Fitting a nanobody to a helical face of a carrier domain

The site on this carrier domain-containing protein posed a problem of mixed chemistry. Its helices presented isoleucine, methionine and tyrosine side chains among acidic, basic and amide groups, so a binder had to cover greasy surface without stranding polar groups away from water. The binder was a 118-residue nanobody, numbered here sequentially along its chain. Every structure and outcome below reflects how a predictive model saw the interface, and none was measured in a laboratory.

Target sequence: MTSKSARFEEILTIIQNIIADMTGNEIEDVDPQYNLEDDLGITEIDFKRILKTINSYFNIELNHKEISEEIETVTELTILVQDESELG

Starting nanobody: QVQLQESGGGLVQAGGSLRLSCAASGTTISGSMNGWYRQAPGKEREFVATIFRNGNIVYADSVKGRFTISRDNAKNTVYLQMNSLKPEDTAVYYCAVFEVSENARFYWGQGTQVTVSS

Predicted starting complex, target first:
């Protein structure tokens, strides 16, 4: 396993690209500190699609119902994905 | 039915090059995210490269500057050009296509072996 910082940046870049692809935003506009709903306009339907893509990409099983109340930002999503990918 | 067929793997000496191909049927690669993953014996599968629908490309740090992902939409085929190969690149390489239809499905090929000897 590479350093946690290097792994975080790798995951963040992937998540930013997934979000941009799914929402039509430019990658440069997907700021890590942005709120998924308030800043990026991600709806519940969009979020389900984004999570399904992330789950397949990283071979993990994040559940929308379990996490939607706990994460708000791109960074928080990235941390969750890193933690899940390292625990499995 | 989506089917992915990888080819181009083989045995190569360190410093050499290989080009992997992934022919897709049952989906259009230009309307999908396309990627390559690899898995070495005893290790977890790791992402290698992804090309997104908007054309953005992401590489794993371990392959940046040495590998290039591309696609030929007319042939419905994704490529991975691998240069300056190292023994650490030895793995089974898998093509992946994320179909962005209403059901959002991720498809995998059966894999092609790449072996890099010193």
């Amino acid at each position: 396993m590479t350093s946690k910082s290097a792994r975080f940046e790798e995951i963040l870049t992937i998540i930013q690209n997934i979000i941009a692809d799914m929402t039509g935003n430019e990658i440069e506009d997907v700021d890590p500190q942005y709120n998924l709903e308030d800043d990026l306009g991600i709806t519940e339907i969009d979020f389900k699609r984004i999570l399904k893509t992330i789950n397949s990409y990283f071979n993990i099983e994040l559940n929308h119902k379990e996490i939607s109340e706990e994460i708000e930002t791109v960074t928080e999503l990235t941390i969750l994905v890193q933690d899940e990918s390292e625990l499995g | 039915q989506v089917q992915l067929q990888e080819s181009g793997g083989g045995l190569v000496q360190a410093g050499g090059s290989l080009r992997l191909s992934c022919a897709a049927s049952g989906t259009t690669i230009s309307g999908s995210m396309n990627g390559w993953y690899r898995q070495a014996p005893g290790k977890e599968r790791e992402f290698v490269a992804t090309i997104f629908r908007n054309g953005n490309i992401v590489y794993a740090d371990s392959v940046k500057g040495r590998f290039t992902i591309s696609r030929d939409n007319a042939k419905n085929t994704v490529y991975l050009q691998m240069n300056s190969l190292k023994p650490e690149d030895t793995a089974v390489y898998y093509c992946a296509v994320f179909e962005v239809s209403e059901n959002a499905r991720f498809y995998w090929g059966q894999g092609t072996q790449v072996t890099v000897s010193s």

In the starting model, CDR2 lay against target Asn17 and Asp21, while CDR3 reached target Met22 and the helix bearing Lys52, Thr53 and Ser56. Framework residues Tyr37 and Phe47 met target Tyr57. Each step edited the template, meaning the best nanobody so far, and was judged against it.

The first step was Phe52Tyr, in CDR2, where the phenylalanine rested against target Asn17, Ile18 and Asp21. The variant was predicted to underperform the template by a wide margin, and the model could not place it with confidence. Tyrosine adds only a hydroxyl, so I would infer that the ring sat where there was little room for an extra polar atom.

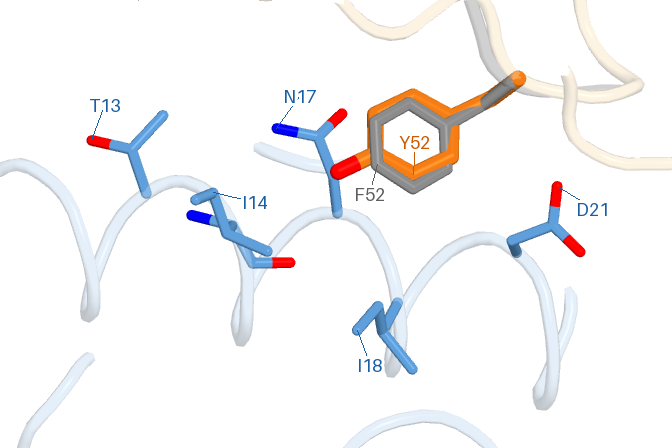
Phe52Tyr, overlaid on the earlier pose near target Asn17, Ile18 and Asp21, with the old side chain gray, the new one orange and target residues blue. Here and below, any dashes link polar atoms that lie close in one sampled model; the description keeps to bonds found in a majority of the models.

The second step combined Phe98Leu and Ala104Ile in CDR3. Phe98 had touched target Met22 and Thr53, whereas Ala104 only grazed target Lys52. The pair made the predicted binding stronger and entered the template. Leu98 kept Thr53, and Ile104 spread across Met22, Arg49 and Lys52, taking over a backbone hydrogen bond to Lys52 from binder Asn103. The larger residue at 104 may have covered surface that alanine left bare, but neither edit can be credited alone.

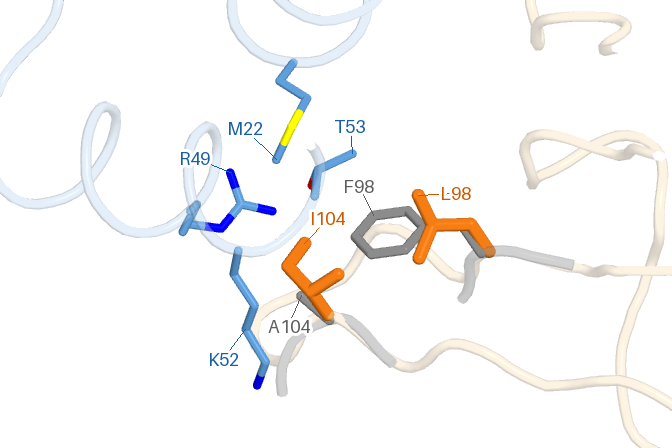
Phe98Leu and Ala104Ile with target Met22, Arg49, Lys52 and Thr53.

Leu98Pro and Ile104Leu then altered the same two positions, which lay on target Thr53 and on target Met22, Arg49 and Lys52, respectively. The computed effect on binding was a large reduction, with no reliable placement of the nanobody. Proline lacks an amide hydrogen and could have distorted the base of CDR3, although the accompanying leucine prevents a firm assignment.

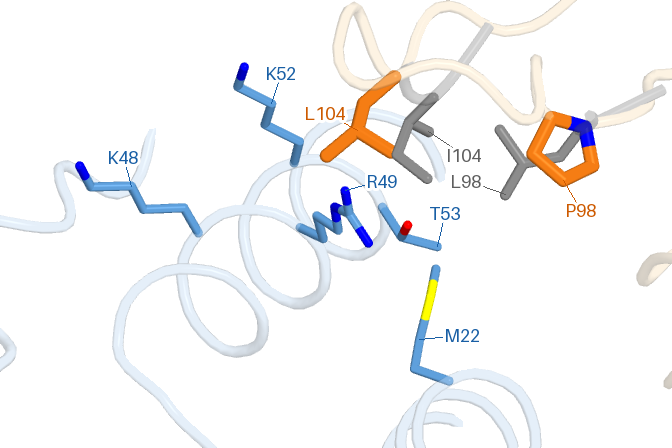
Leu98Pro and Ile104Leu near target Met22, Arg49, Lys52 and Thr53.

Next came Arg53Ile in CDR2. The arginine formed a salt bridge with target Asp21 and a hydrogen bond to its backbone. In the prediction, the variant far outperformed the template, and it became the new one. Ile53 lay against Asp21 and hydrogen-bonded to it through its own main chain. Binder Met33 gained target Ile18, Phe47 gained Glu10, and Phe52 shifted from Ile18 to Ile14. An exposed salt bridge often earns little after the cost of shedding water, and a compact side chain may have let the whole face settle better.

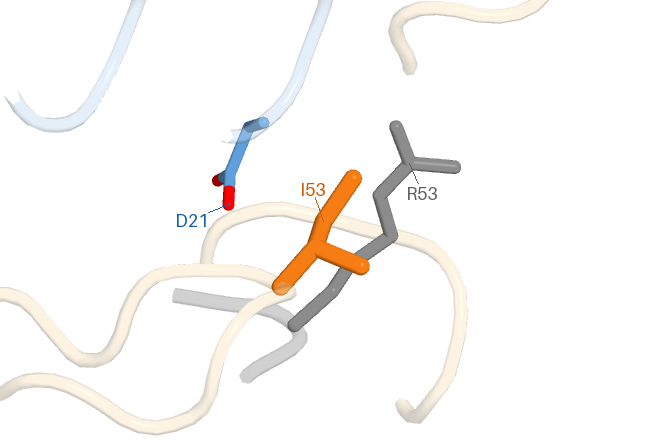
Arg53Ile beside target Asp21.

The fifth step paired Phe52Trp with Leu98His. Phe52 now contacted target Ile14, Asn17 and Asp21, and Leu98 contacted target Thr53 and Ser56. These edits left the binder much weaker in the model. Tryptophan reached additionally to Ile18 and Tyr57, but histidine kept only Thr53. Binder Met33 lost Ile18 and Asp21, and Tyr37 lost its hydrogen bond to the target Tyr57 backbone. The bigger ring may have displaced its neighbours, or histidine may have been too polar for its position.

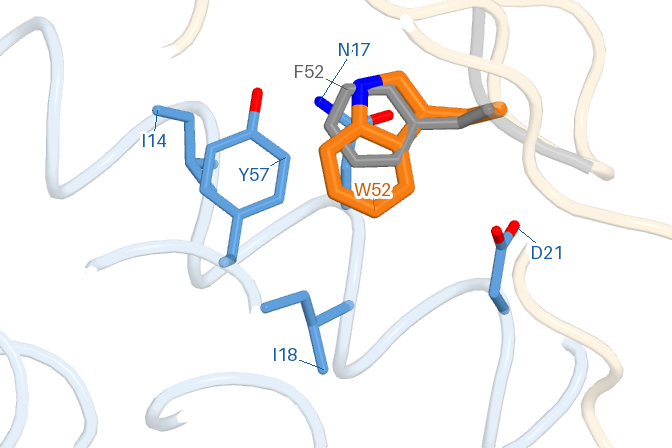
Phe52Trp with target Ile14, Asn17, Ile18, Asp21 and Tyr57.

Phe106Tyr added a hydroxyl to the CDR3 ring that leaned on target Ser56. The expected effect on binding was a steep reduction. Tyrosine still met Ser56, but binder Arg45 lost target Asn59 and Ile104 lost target Thr53. The hydroxyl found no hydrogen bond on the target, though these small changes hardly explain so large a drop.

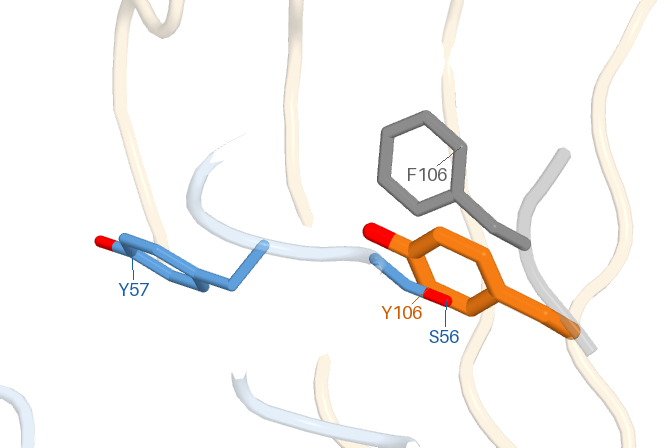
Phe106Tyr near target Ser56 and Tyr57.

Ile53Leu exchanged the residue lying on target Asp21 for its isomer. This variant was predicted to fall short of the template. Leucine kept both the contact and the backbone hydrogen bond, yet binder Met33 lost target Ile18 and Asp21, and backbone hydrogen bonds elsewhere were rearranged. Since the two side chains are similarly hydrophobic, shape was probably the difference, with isoleucine branching closer to the main chain.

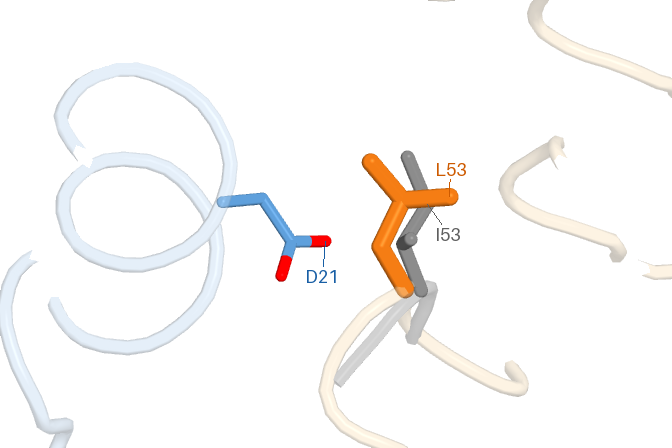
Ile53Leu beside target Asp21.

The eighth step, Asn56Ile, replaced a CDR2 amide that hydrogen-bonded to target Asn17. It rendered the binder far less potent by prediction, and no dependable complex emerged. A branched, wholly nonpolar side chain may have fitted badly beside the target's amide, but without a trustworthy structure that remained conjecture.

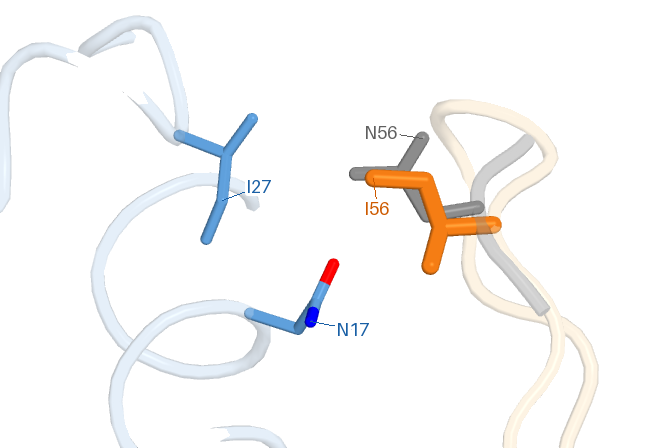
Asn56Ile near target Asn17 and Ile27.

Ile104Asn put an amide where isoleucine, in the current template, lay across target Arg49, Lys52 and Thr53. The modelled effect was a large loss of binding. Asparagine did form hydrogen bonds, to the Arg49 backbone and to Thr53, while binder Val100 lost its backbone bond to Arg49. Arginine and lysine have long hydrocarbon stems, and covering those was apparently worth more than new polar bonds that merely replaced bonds to water.

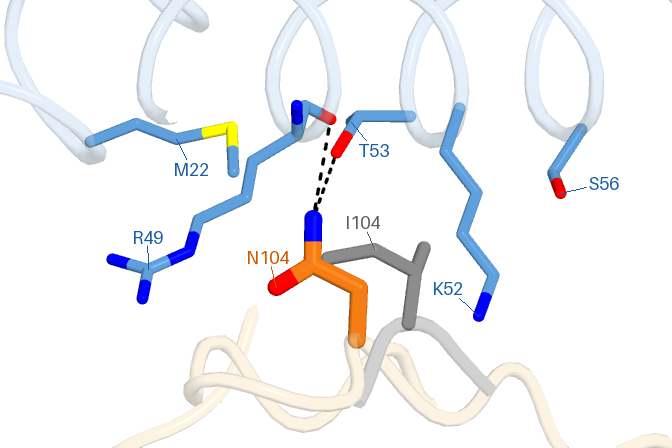
Ile104Asn with target Arg49, Lys52 and Thr53.

The tenth step joined Asn54Gln in CDR2 to Ile104Leu. Asn54 hydrogen-bonded to target Asn17 and Asp21, and Ile104 covered target Arg49, Lys52 and Thr53. The variant underperformed the template in the calculation. Glutamine reached the backbone of target Ala20 and Asn25 in place of the old side-chain bonds, and leucine traded Thr53 for Met22. Binder Tyr37 and Val100 lost their hydrogen bonds to target Tyr57 and Arg49. Either edit could have been responsible.

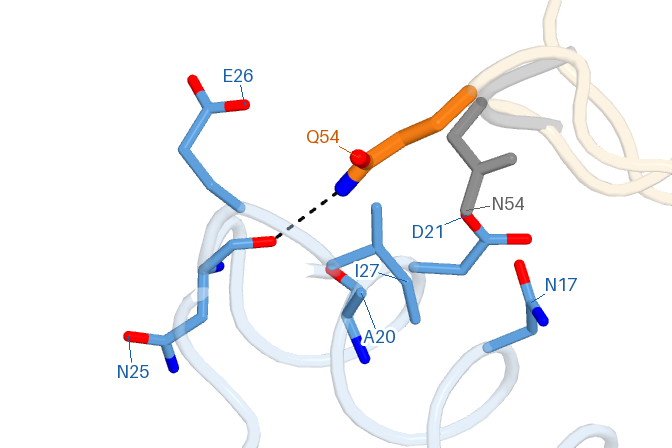
Asn54Gln with target Asn17, Ala20, Asp21 and Asn25.

Asn56His returned to the residue that hydrogen-bonded to target Asn17. It left predicted binding essentially unchanged, and the template kept asparagine. Histidine gave up the bond and leaned on target Ile27. That bond was therefore probably dispensable, and the earlier trouble with isoleucine more likely reflected its branching or lack of polarity.

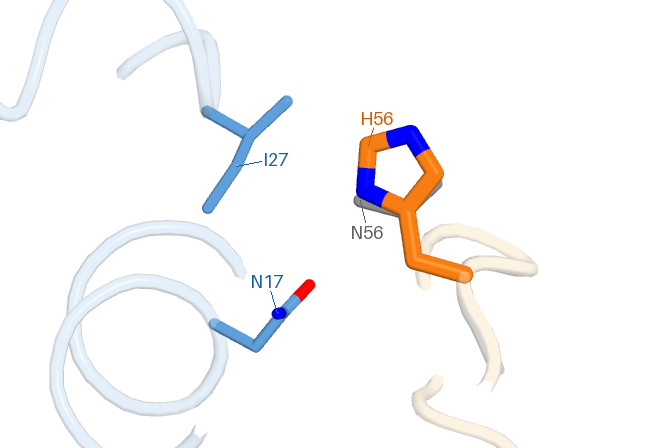
Asn56His near target Asn17 and Ile27.

Phe52Met offered a flexible chain in place of the ring that met target Ile14, Asn17 and Asp21. The computed result was a severe reduction in binding, and the position of the nanobody became uncertain. Methionine is also hydrophobic, which suggested that the site needed the flat, rigid shape of the ring as well.

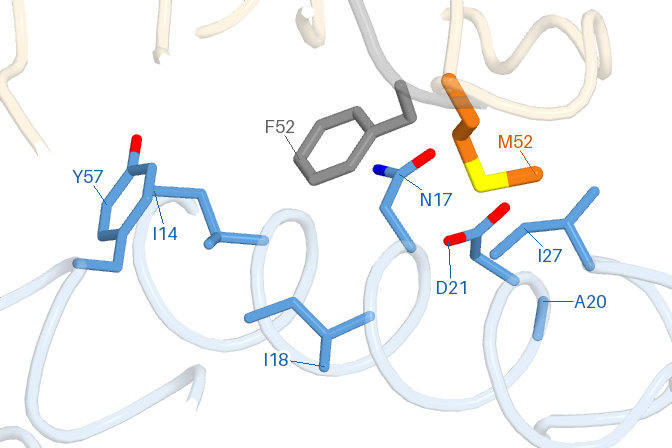
Phe52Met among target Ile14, Asn17, Ile18 and Asp21.

Asn54Lys came next, removing the amide that bonded to target Asn17 and Asp21. The variant was predicted to outperform the template and replaced it. Lysine kept the main-chain bond to Asp21, laid its stem along Ala20 and Asp21, and hydrogen-bonded to the backbone of target Ala20 and Asn25. Glutamine had reached the same backbone without that stem contact. A positive charge plausibly suited this spot, where an acidic helix ends and exposes its carbonyl oxygens.

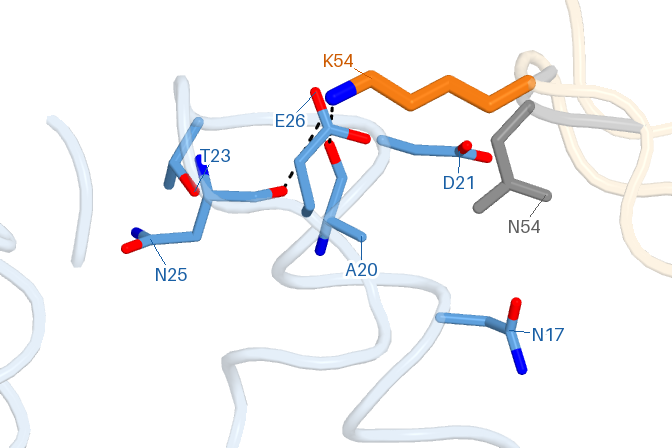
Asn54Lys with target Asn17, Ala20, Asp21 and Asn25.

Phe52His placed a smaller, polar ring at the position touching target Ile14, Asn17 and Asp21. It made the binder much less potent in the prediction, again without a credible docking arrangement. Taken with tyrosine and methionine, this implied that neither aromaticity nor hydrophobicity sufficed alone, and that phenylalanine supplied both at a suitable size.

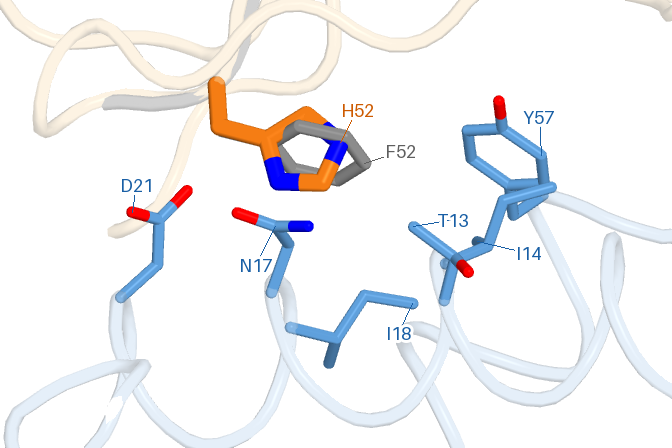
Phe52His, overlaid on the earlier pose near target Ile14, Asn17, Ile18 and Asp21.

Ile53Thr kept the branching of the residue on target Asp21 while making it smaller and polar. The predicted effect was a large reduction in binding. Threonine added a hydrogen bond to Asp21, and several binder residues gained contact with target Tyr57, but binder Met33 lost target Ile18 and Asp21, and Lys54 lost target Ala20. Branching alone evidently could not replace the nonpolar bulk of isoleucine.

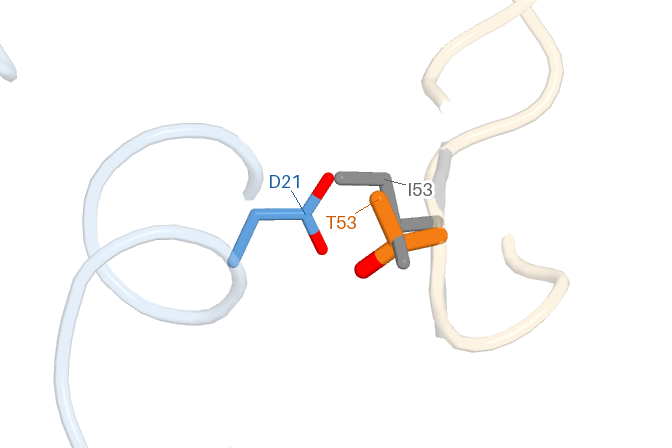
Ile53Thr beside target Asp21.

Glu102Asp shortened a CDR3 acid that only brushed target Arg49. In the model the variant performed like the template, which retained glutamate. Aspartate was just as marginal to Arg49, as one would expect when the same charge sits at the edge of an interface.

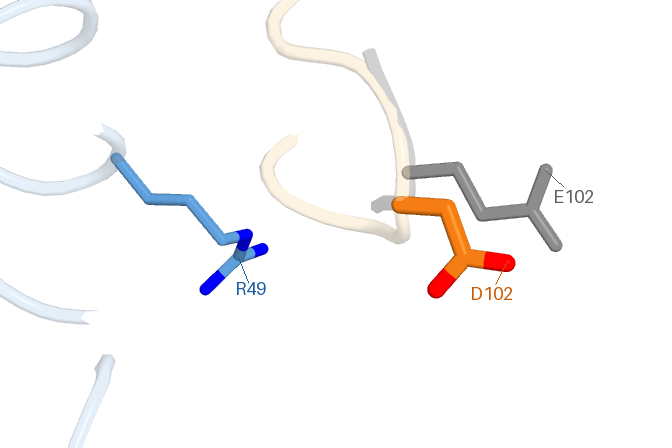
Glu102Asp near target Arg49.

Lys54Phe put a ring in place of the chain that lay on target Ala20 and Asp21 and bonded to the Ala20 and Asn25 backbone. The edit weakened predicted binding. Phenylalanine retained the contact and main-chain bond with Asp21 but lost Ala20 and Asn25, and binder Leu98 lost target Ser56. The likely cost was the missing amino group, since a phenyl ring has no comparable donor for backbone oxygens.

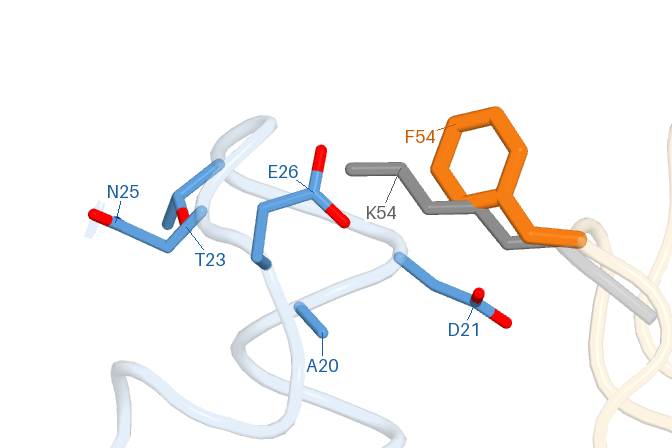
Lys54Phe with target Ala20, Asp21 and Asn25.

Ile53Gln substituted a longer, polar side chain for the isoleucine against target Asp21. Its computed effect on binding was a large reduction. The local contacts persisted, while binder Leu98 lost target Ser56 and Val100 lost its backbone bond to target Arg49. Those distant changes did not explain much, but the result agreed with arginine and threonine in suggesting that polar side chains suited this position poorly.

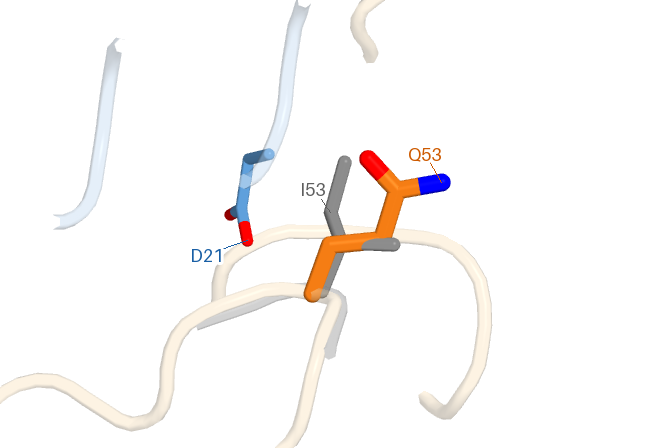
Ile53Gln beside target Asp21.

The best design overall was the template reached at the thirteenth step, carrying Arg53Ile, Asn54Lys, Phe98Leu and Ala104Ile. It was predicted to bind far better than the starting nanobody, with a confidently modelled interface.

Final nanobody: QVQLQESGGGLVQAGGSLRLSCAASGTTISGSMNGWYRQAPGKEREFVATIFIKGNIVYADSVKGRFTISRDNAKNTVYLQMNSLKPEDTAVYYCAVLEVSENIRFYWGQGTQVTVSS

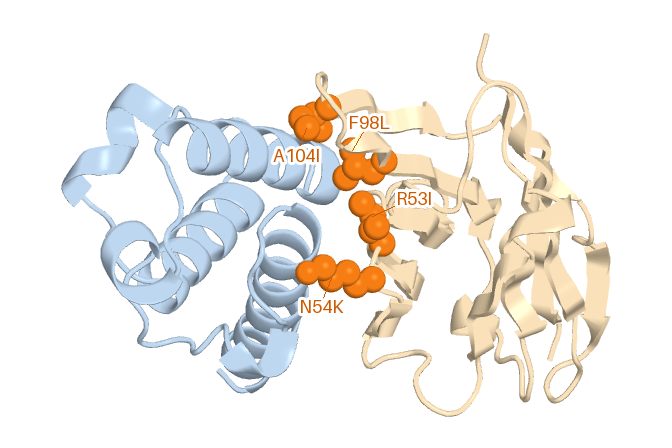
The whole final complex, with the target pale blue, the binder pale orange and side chains that differ from the start as orange spheres.

What the predictions favored against this target was closely fitted nonpolar contact, with many of the hydrogen bonds involving main-chain atoms. In the binder's CDR2, they favored phenylalanine at 52 against target Ile14, Asn17 and Asp21, and isoleucine at 53 on Asp21. Position 54 did best with lysine, long enough to reach the target backbone at Ala20 and Asn25, while 56 accepted asparagine or histidine. In CDR3, they favored leucine at 98 together with isoleucine at 104 around target Lys52 and Thr53, and phenylalanine at 106 on target Ser56. Position 102 tolerated either acid. Binder Met33, Tyr37, Phe47 and Thr50 completed the interface around target Ile14, Ile18 and Tyr57, but were never varied.

The predictions argued against a ring hydroxyl at binder position 52 or 106, polar residues at 53, asparagine at 104, isoleucine at 56 and phenylalanine at 54. Above all, they warned against trading well-fitted hydrocarbon for an extra polar interaction, since a salt bridge or added hydrogen bonds at 53 and 104 accompanied weaker modelled binding than isoleucine gave.